How can a small protein cover a strip of oily side chains when charged groups line its edges? That was the problem posed by this largely helical site on a DUF2383 domain-containing protein from Pseudomonadota. Burying hydrocarbon is favorable, but taking water from a charge is costly unless a partner replaces it.

The target sequence was: MSDYDIKTLNTLIETTLDSADGYREAAEDSSRFTALFQSRATERSAAAARLQREVVTLGGTPEEDGTVLAKAHRLFVNLRNSISSGDTAVVDEVERGEDHIKAKFEAALADNELGVSTRAAIQDVYRSVKSGHDQMRDLKHSLHGAA

The starting design, an 82-residue minibinder, was: SIVAMIRMQAEELEEIIEEYIEGSRSPRRRRRLRRLLREVRAFIRELRRLEREGPELVSKARLRALIERFFELKRRLKAIVA

The two are predicted to dock like this:
């Protein structure tokens, strides 16, 4: 029970830290949306910290880093397109990452085996995840016109 | 290996920089691109050395640093051609 919850939380911590890294990278790549992406990167680090505190409360060892493999996976983005398309390409890539993290949280919240406090911590962070996802979706649609 | 993945992307970045140099009419932009090209080439040499010495010997921390270096080089290119 507790071990299962700790494993679930640590998977989400890794995903959330990967999202923070993604926003930080987007802030460095953007000309128009630097402050927005920096704010979301900070928010995702805070979200990961909230989940890390829950792992500690459960007596586990919290994950502290995203995965090297997830970071390497971002290398396979279309390099030429990311250089030439400017802010639109940056937002498209961020929105794709937001779909991924949102799906991960939703799958965890659909898991009936999680304890009450674990579910509550995941739900708290999910509000932020959904907000960020919806914002990036709307930004993507705005940049692609009559979206 | 992850080192090989980074190297392949750095080699593609090198090709892209060379294309921008050839297409640029700005002497200032060409100088910035040539400086960046030297740094990318040095990075590729380092990655090739790590592959020869055994990519499995490269720590997770070192791998993260190498990936971050690649993204820094990419960002610098974007800034030059923006």
């Amino acid at each position: 029970m507790s071990d299962y919850d700790i494993k679930t939380l640590n998977t989400l911590i890794e995903t959330t830290l990967d999202s923070a890294d993604g926003y930080r990278e987007a802030a460095e790549d953007s000309s128009r949306f630097t402050a927005l992406f920096q704010s979301r990167a900070t928010e995702r680090s805070a979200a990961a910290a909230r989940l890390q505190r829950e792992v500690v409360t459960l007596g586990g060892t919290p994950e502290e880093d995203g995965t090297v493999l997830a970071k390497a996976h971002r290398l396979f983005v279309n390099l030429r397109n990311s250089i030439s398309s400017g802010d639109t390409a940056v937002v498209d890539e961020v929105e794709r990452g937001e779909d991924h993290i949102k799906a991960k949280f939703e799958a965890a919240l659909a898991d009936n085996e999680l304890g009450v406090s674990t579910r509550a911590a995941i739900q708290d962070v999910y509000r932020s995840v959904k907000s960020g996802h919806d914002q990036m979706r709307d930004l993507k649609h705005s940049l692609h016109g009559a979206a | 290996s992850i080192v090989a993945m980074i190297r392949m992307q750095a080699e593609e970045l090198e090709e892209i920089i060379e294309e921008y140099i050839e297409g640029s009419r700005s002497p200032r932009r060409r100088r910035r691109l040539r400086r960046l090209l030297r740094e990318v080439r040095a990075f590729i040499r380092e990655l090739r050395r790590l592959e020869r010495e055994g990519p499995e010997l490269v720590s997770k921390a070192r791998l993260r640093a190498l990936i971050e270096r690649f993204f820094e080089l990419k960002r610098r290119l974007k800034a030059i051609v923006a």

All structures here were predicted, and effects on binding were computed from their interfaces rather than measured.

The binder laid its first and third helices along the target's Val68, Ala72, Leu75, Phe76, Leu79 and Ile83. Each mutant was made from, and compared with, the best binder so far, which I will call the working design.

The first mutant combined p.Met5Ile, p.Arg64His and p.Lys78Ile. Met5 had touched target Ala72 and Phe76, while Arg64 and Lys78 hydrogen-bonded to the target backbone at Gly66 and Ser82, respectively. Predicted affinity decreased. The binder could not be placed reliably, so the loss of those bonds was only a possible explanation.

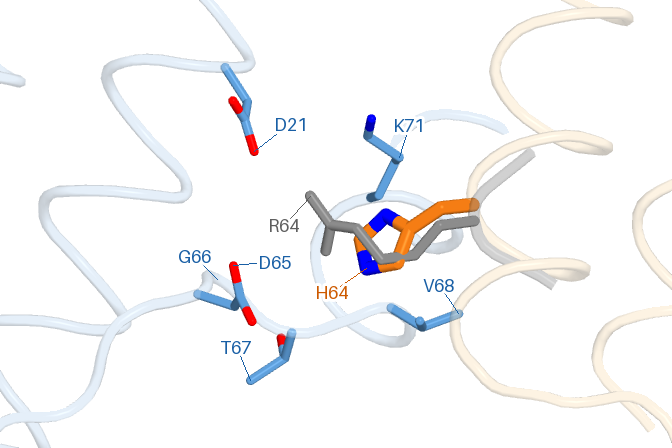
The change p.Arg64His near target Gly66 and Val68, with the old side chain gray, the new one orange and target residues blue. Only one of the repeated predictions is pictured each time, with dashes for its possible hydrogen bonds; the text counts only contacts that most of the models share.

Next came p.Gln9Phe and p.Glu12Ala, replacing first-helix residues that rested on target Leu75 and Leu79. This mutant was less likely to bind, by the model. No dependable arrangement emerged, but simply adding hydrophobicity opposite leucines was apparently not enough.

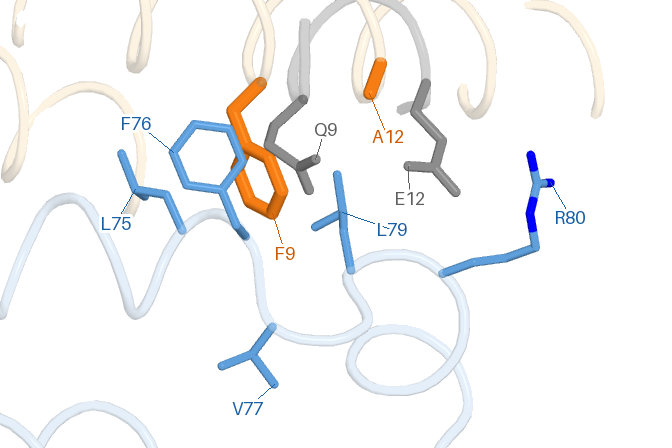
The changes p.Gln9Phe and p.Glu12Ala beside target Leu75, Phe76 and Leu79.

The pair p.Glu12Phe and p.Glu19Asn removed two acids, one lying against target Leu79 and the other salt-bridged to target Arg80. Predicted affinity fell sharply. The geometry was uncertain, though losing negative charge near that arginine may have contributed.

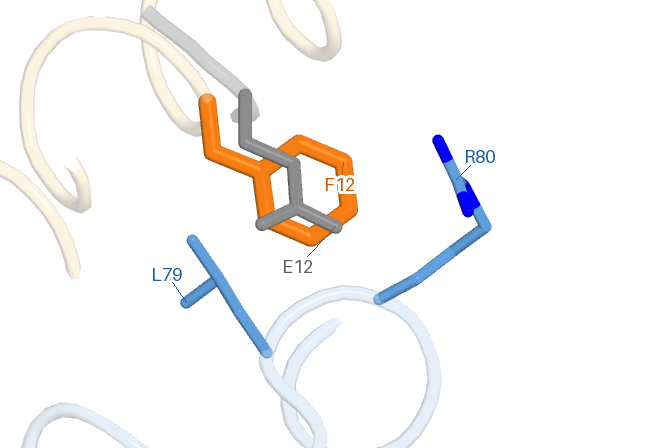
The change p.Glu12Phe beside target Leu79 and Arg80.

On the third helix, p.Phe70Gln and p.Lys78Phe replaced a ring touching target Leu75 and Leu79 and a lysine touching target Ser82 and Ile83. Together they were predicted to be very harmful. Without a trustworthy complex, I could only suspect a mismatch: an amide facing leucines, and a ring unable to replace lysine's hydrogen bond.

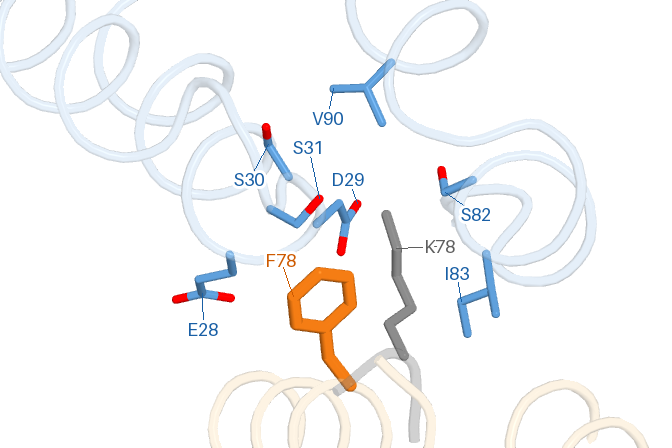
The change p.Lys78Phe near target Asp29, Ser82 and Ile83.

With p.Leu13Tyr and p.Lys74Arg, two side chains grew. Leu13 had grazed target Leu79 and Ile83, and Lys74 had leaned on the same leucine. The model made binding far less likely. Crowding was conceivable, but there was no reliable structure to show it.

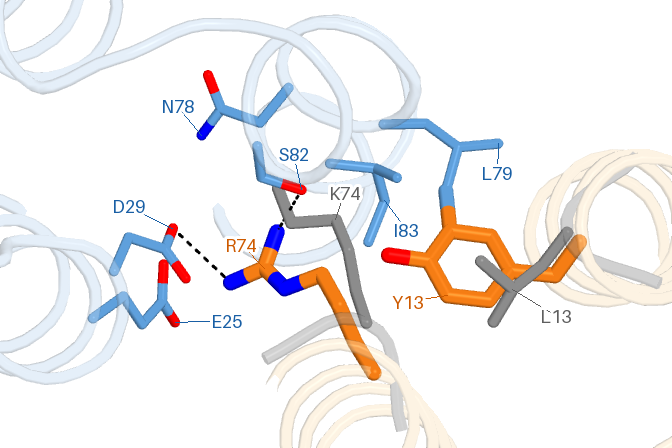
The changes p.Leu13Tyr and p.Lys74Arg around target Leu79, Ser82 and Ile83.

Another mutant carried p.Met5Ile, p.Ser26Asp and p.Phe71Gln. Met5 had met target Ala72 and Phe76, Ser26 sat in a loop without a steady partner, and Phe71 lay against target Glu25 and Leu75. Predicted affinity was about unchanged, and the starting design stayed. Ile5 kept the Phe76 contact, while Gln71 only brushed the ring's former partners, suggesting that the ring was dispensable.

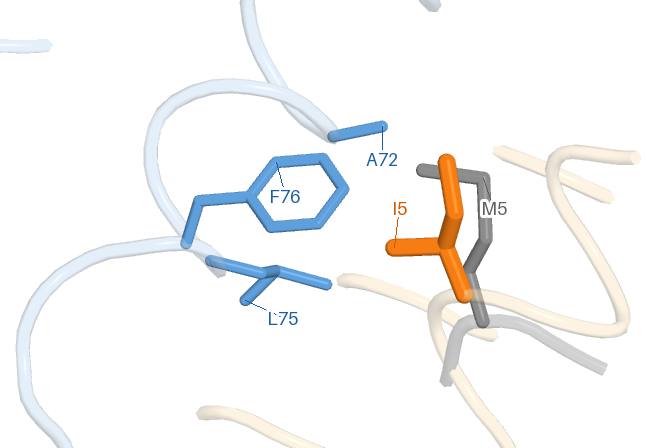
The change p.Met5Ile beside target Ala72, Leu75 and Phe76.

Alone, p.Arg64Ala shortened the third-helix residue that bonded to target Gly66 and covered target Val68. It was predicted to be harmless, but was not kept. Ala64 touched target Lys71 instead, so the backbone hydrogen bond seemed unnecessary.

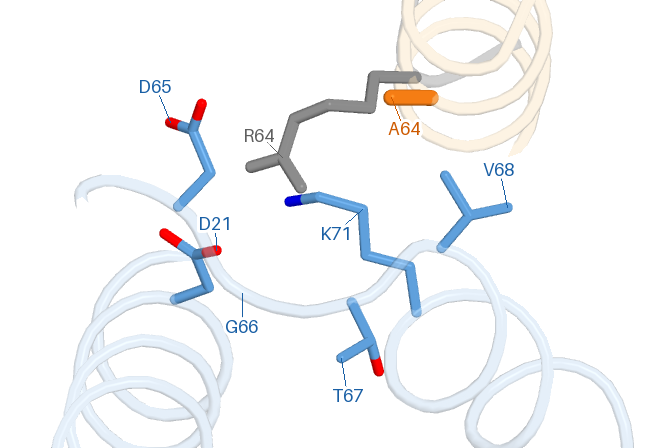
The change p.Arg64Ala near target Gly66, Val68 and Lys71.

Then p.Met5Ile was paired with p.Gln9Ala, altering residues that faced target Ala72, Phe76 and Leu75. Predicted affinity held steady, and neither change was retained. Ile5 added target His73, Ala9 still reached Leu75, and binder Met8 picked up Phe76. Extra contacts evidently did not guarantee a gain.

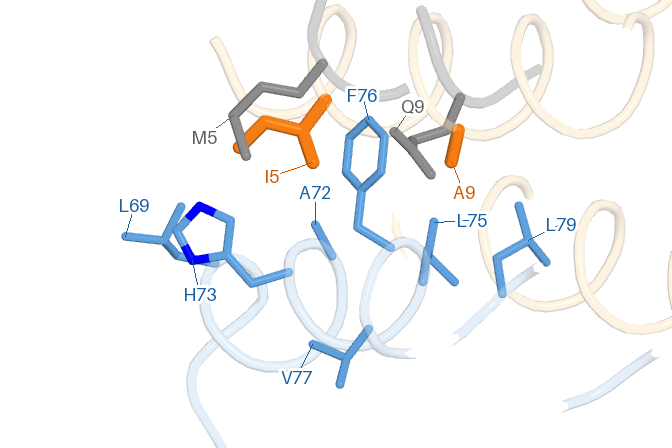
The changes p.Met5Ile and p.Gln9Ala along target Ala72, His73, Leu75 and Phe76.

The changes p.Gln9Ser and p.Phe71Arg replaced two neighbors of target Leu75, the ring also touching target Glu25. Predicted affinity increased, and this became the working design. Ser9 made only glancing contacts, while Arg71 formed salt bridges with target Glu25, Glu28 and Asp29 and bonded to the backbone of Glu25. Matching that acidic cluster with a positive charge was a plausible reason, although neither change was tested alone.

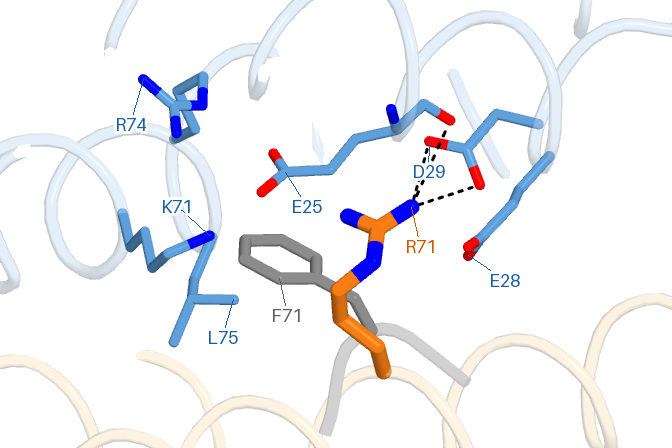
The change p.Phe71Arg beside target Glu25, Glu28 and Asp29.

On that background, p.Phe70Ile exchanged the ring over target Leu75 and Leu79 for a branched side chain. It was predicted to be helpful and was carried forward. Ile70 kept only Leu75, but first-helix contacts shifted: binder Met8 gained target Phe76 and binder Ile16 regained target Ile83, while some others lapsed. A smaller, still hydrophobic residue may have let the helices settle differently.

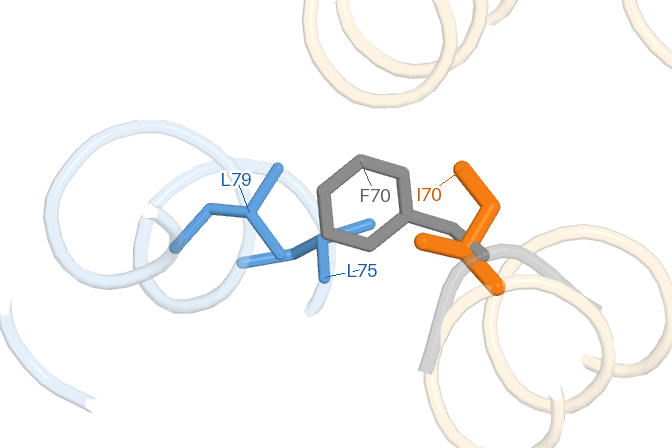
The change p.Phe70Ile against target Leu75 and Leu79.

Next, p.Met8Leu altered the methionine now resting on target Phe76. The mutant was about as likely to bind, by the model, and was set aside. Leucine touched the same ring, so either hydrophobic side chain seemed to serve.

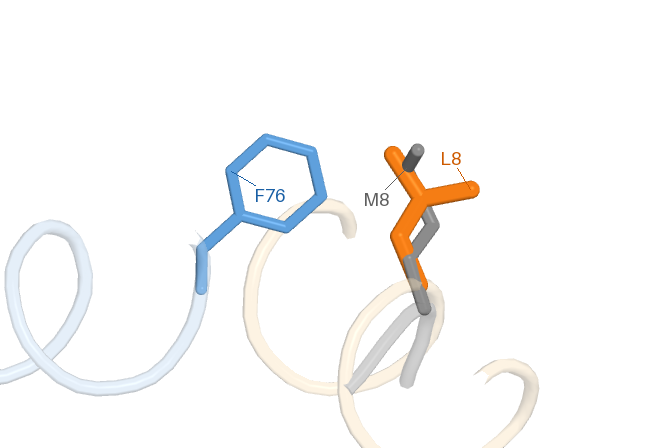
The change p.Met8Leu beside target Phe76.

The following mutant joined p.Glu12Asp with p.Leu57Arg. Glu12 by now touched target Leu79 and paired with target Arg80, whereas Leu57, in a loop, had no lasting target contact. The pair was predicted to be harmless, leaving the working design as it was. The shorter Asp12 scarcely reached the target and Arg57 found no partner, which suggested that this salt bridge was expendable.

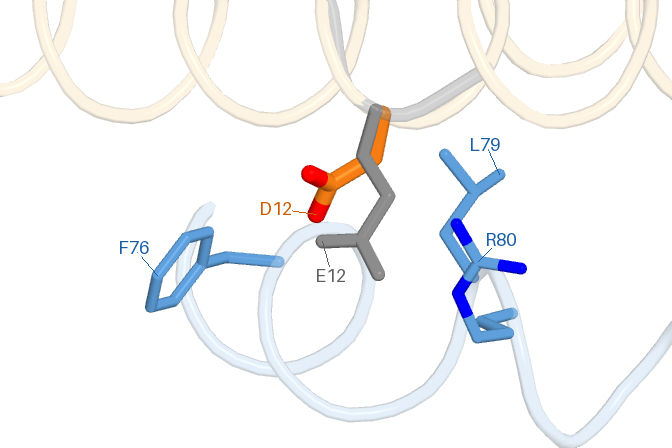
The change p.Glu12Asp near target Phe76, Leu79 and Arg80.

Two charge reversals, p.Glu12Arg and p.Arg75Glu, came with p.Leu63Tyr. Glu12 had paired with target Arg80 and Arg75 with target Glu28, while Leu63 touched target Val68. Predicted affinity decreased greatly, and no convincing complex formed. Both reversals could have set like charges face to face, though the bulkier tyrosine might also have mattered.

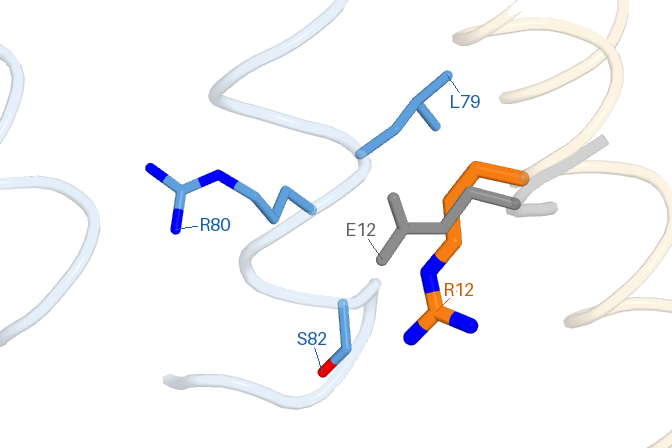
The change p.Glu12Arg near target Leu79, Arg80 and Ser82.

The changes p.Glu19Phe and p.Arg64Phe put rings in place of the binder's partners for target Arg80 and Gly66. By the model, binding became less likely. Phe64 lay against target Val68 and Lys71, but Phe19 made no consistent contact. Since position 64 had earlier tolerated alanine, the lost salt bridge at 19 was the likelier cause.

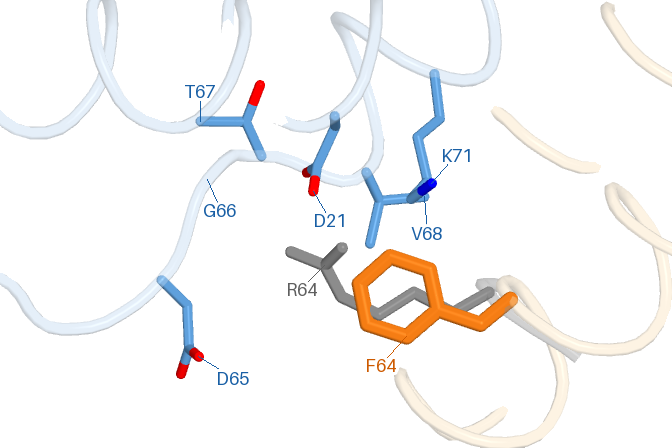
The change p.Arg64Phe beside target Gly66, Val68 and Lys71.

Three familiar changes then came together: p.Met5Ile, p.Met8Leu and p.Leu57Arg. Met5 had touched target Ala72, His73 and Phe76, Met8 shared Phe76, and Leu57 had no steady partner. Predicted affinity increased, and all three entered the working design. Ile5 and Leu8 both met Phe76, Ile5 kept Ala72, and Arg57 stayed off the interface. These contacts did not explain the gain, and each change had previously appeared in a neutral mutant.

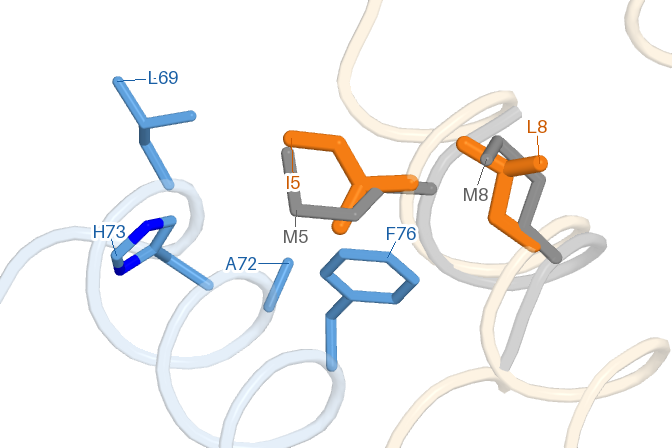
The changes p.Met5Ile and p.Met8Leu around target Ala72, His73 and Phe76.

The set p.Glu12Lys, p.Lys60Gln and p.Arg64Lys altered the acid paired with target Arg80 and two residues over target Val68. Predicted affinity hardly moved, and none was kept. Gln60 and Lys64 still covered Val68, while Lys12 touched target Leu79 and Phe76 and bonded to the latter's backbone, perhaps offsetting the lost salt bridge. A positive charge at 12 was therefore tolerable in this company.

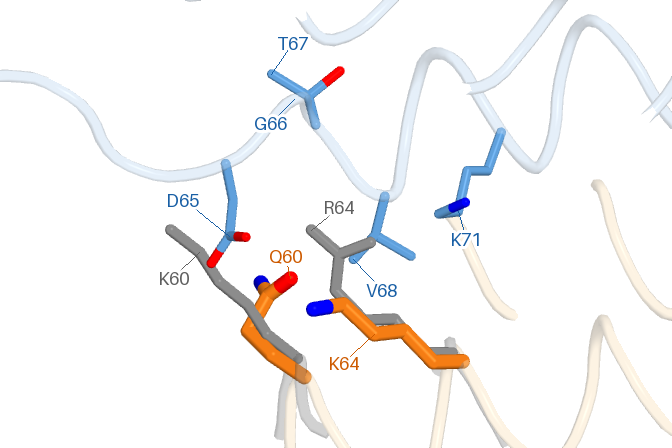
The changes p.Lys60Gln and p.Arg64Lys near target Gly66, Val68 and Lys71.

The single change p.Lys74Gln neutralized a lysine that now paired with target Asp29, hydrogen-bonded to target Ser82 and lay across target Leu79 and Ile83. It was predicted to be harmful. Glutamine preserved the packing and the Ser82 bond, even adding one to the backbone of Leu79, but lost the salt bridge. The charge was probably what mattered.

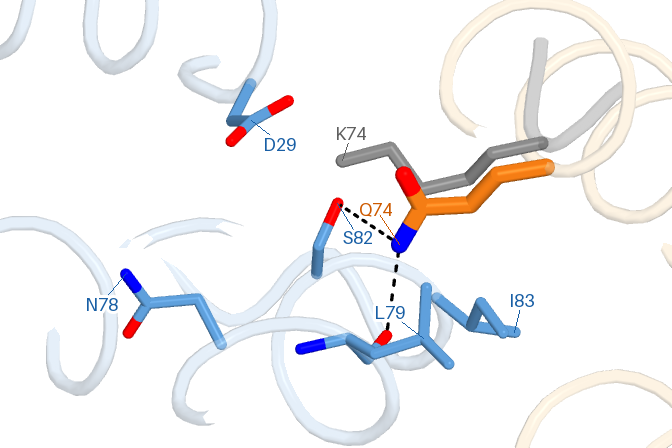
The change p.Lys74Gln among target Asp29, Leu79, Ser82 and Ile83.

The best design thus carried p.Met5Ile, p.Met8Leu, p.Gln9Ser, p.Leu57Arg, p.Phe70Ile and p.Phe71Arg. By the model, it was far more likely to bind than the start, and its interface was confidently predicted.

Its sequence was: SIVAIIRLSAEELEEIIEEYIEGSRSPRRRRRLRRLLREVRAFIRELRRLEREGPERVSKARLRALIERIRELKRRLKAIVA

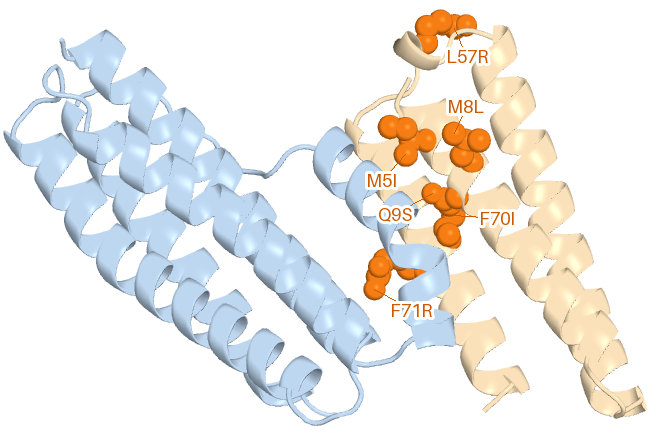
The final complex, with the target pale blue, the binder pale orange and side chains that differ from the start as orange spheres.

So what did this target want? Along its oily strip, the predictions favored aliphatic side chains: binder Ile5 and Leu8 at target Phe76, and isoleucine over phenylalanine at binder position 70, facing target Leu75. Binder Ile16, Tyr20, Ile67 and Leu77 extended that cover but were never varied. At the edges, the predictions favored complementary charge, with binder Arg71, Lys74 and Arg75 facing the target's Glu25, Glu28 and Asp29, and binder Glu19 facing target Arg80. Binder position 9 accepted small residues, and position 64 accepted alanine or lysine.

The clearest thing to avoid, by the model, was neutralizing binder Lys74. Less certainly, since these changes came in combinations, the predictions disfavored removing the binder's acid at 19, reversing its charge at 75, making 70 polar, or adding aromatic bulk at 9, 12, 13, 63 or 78.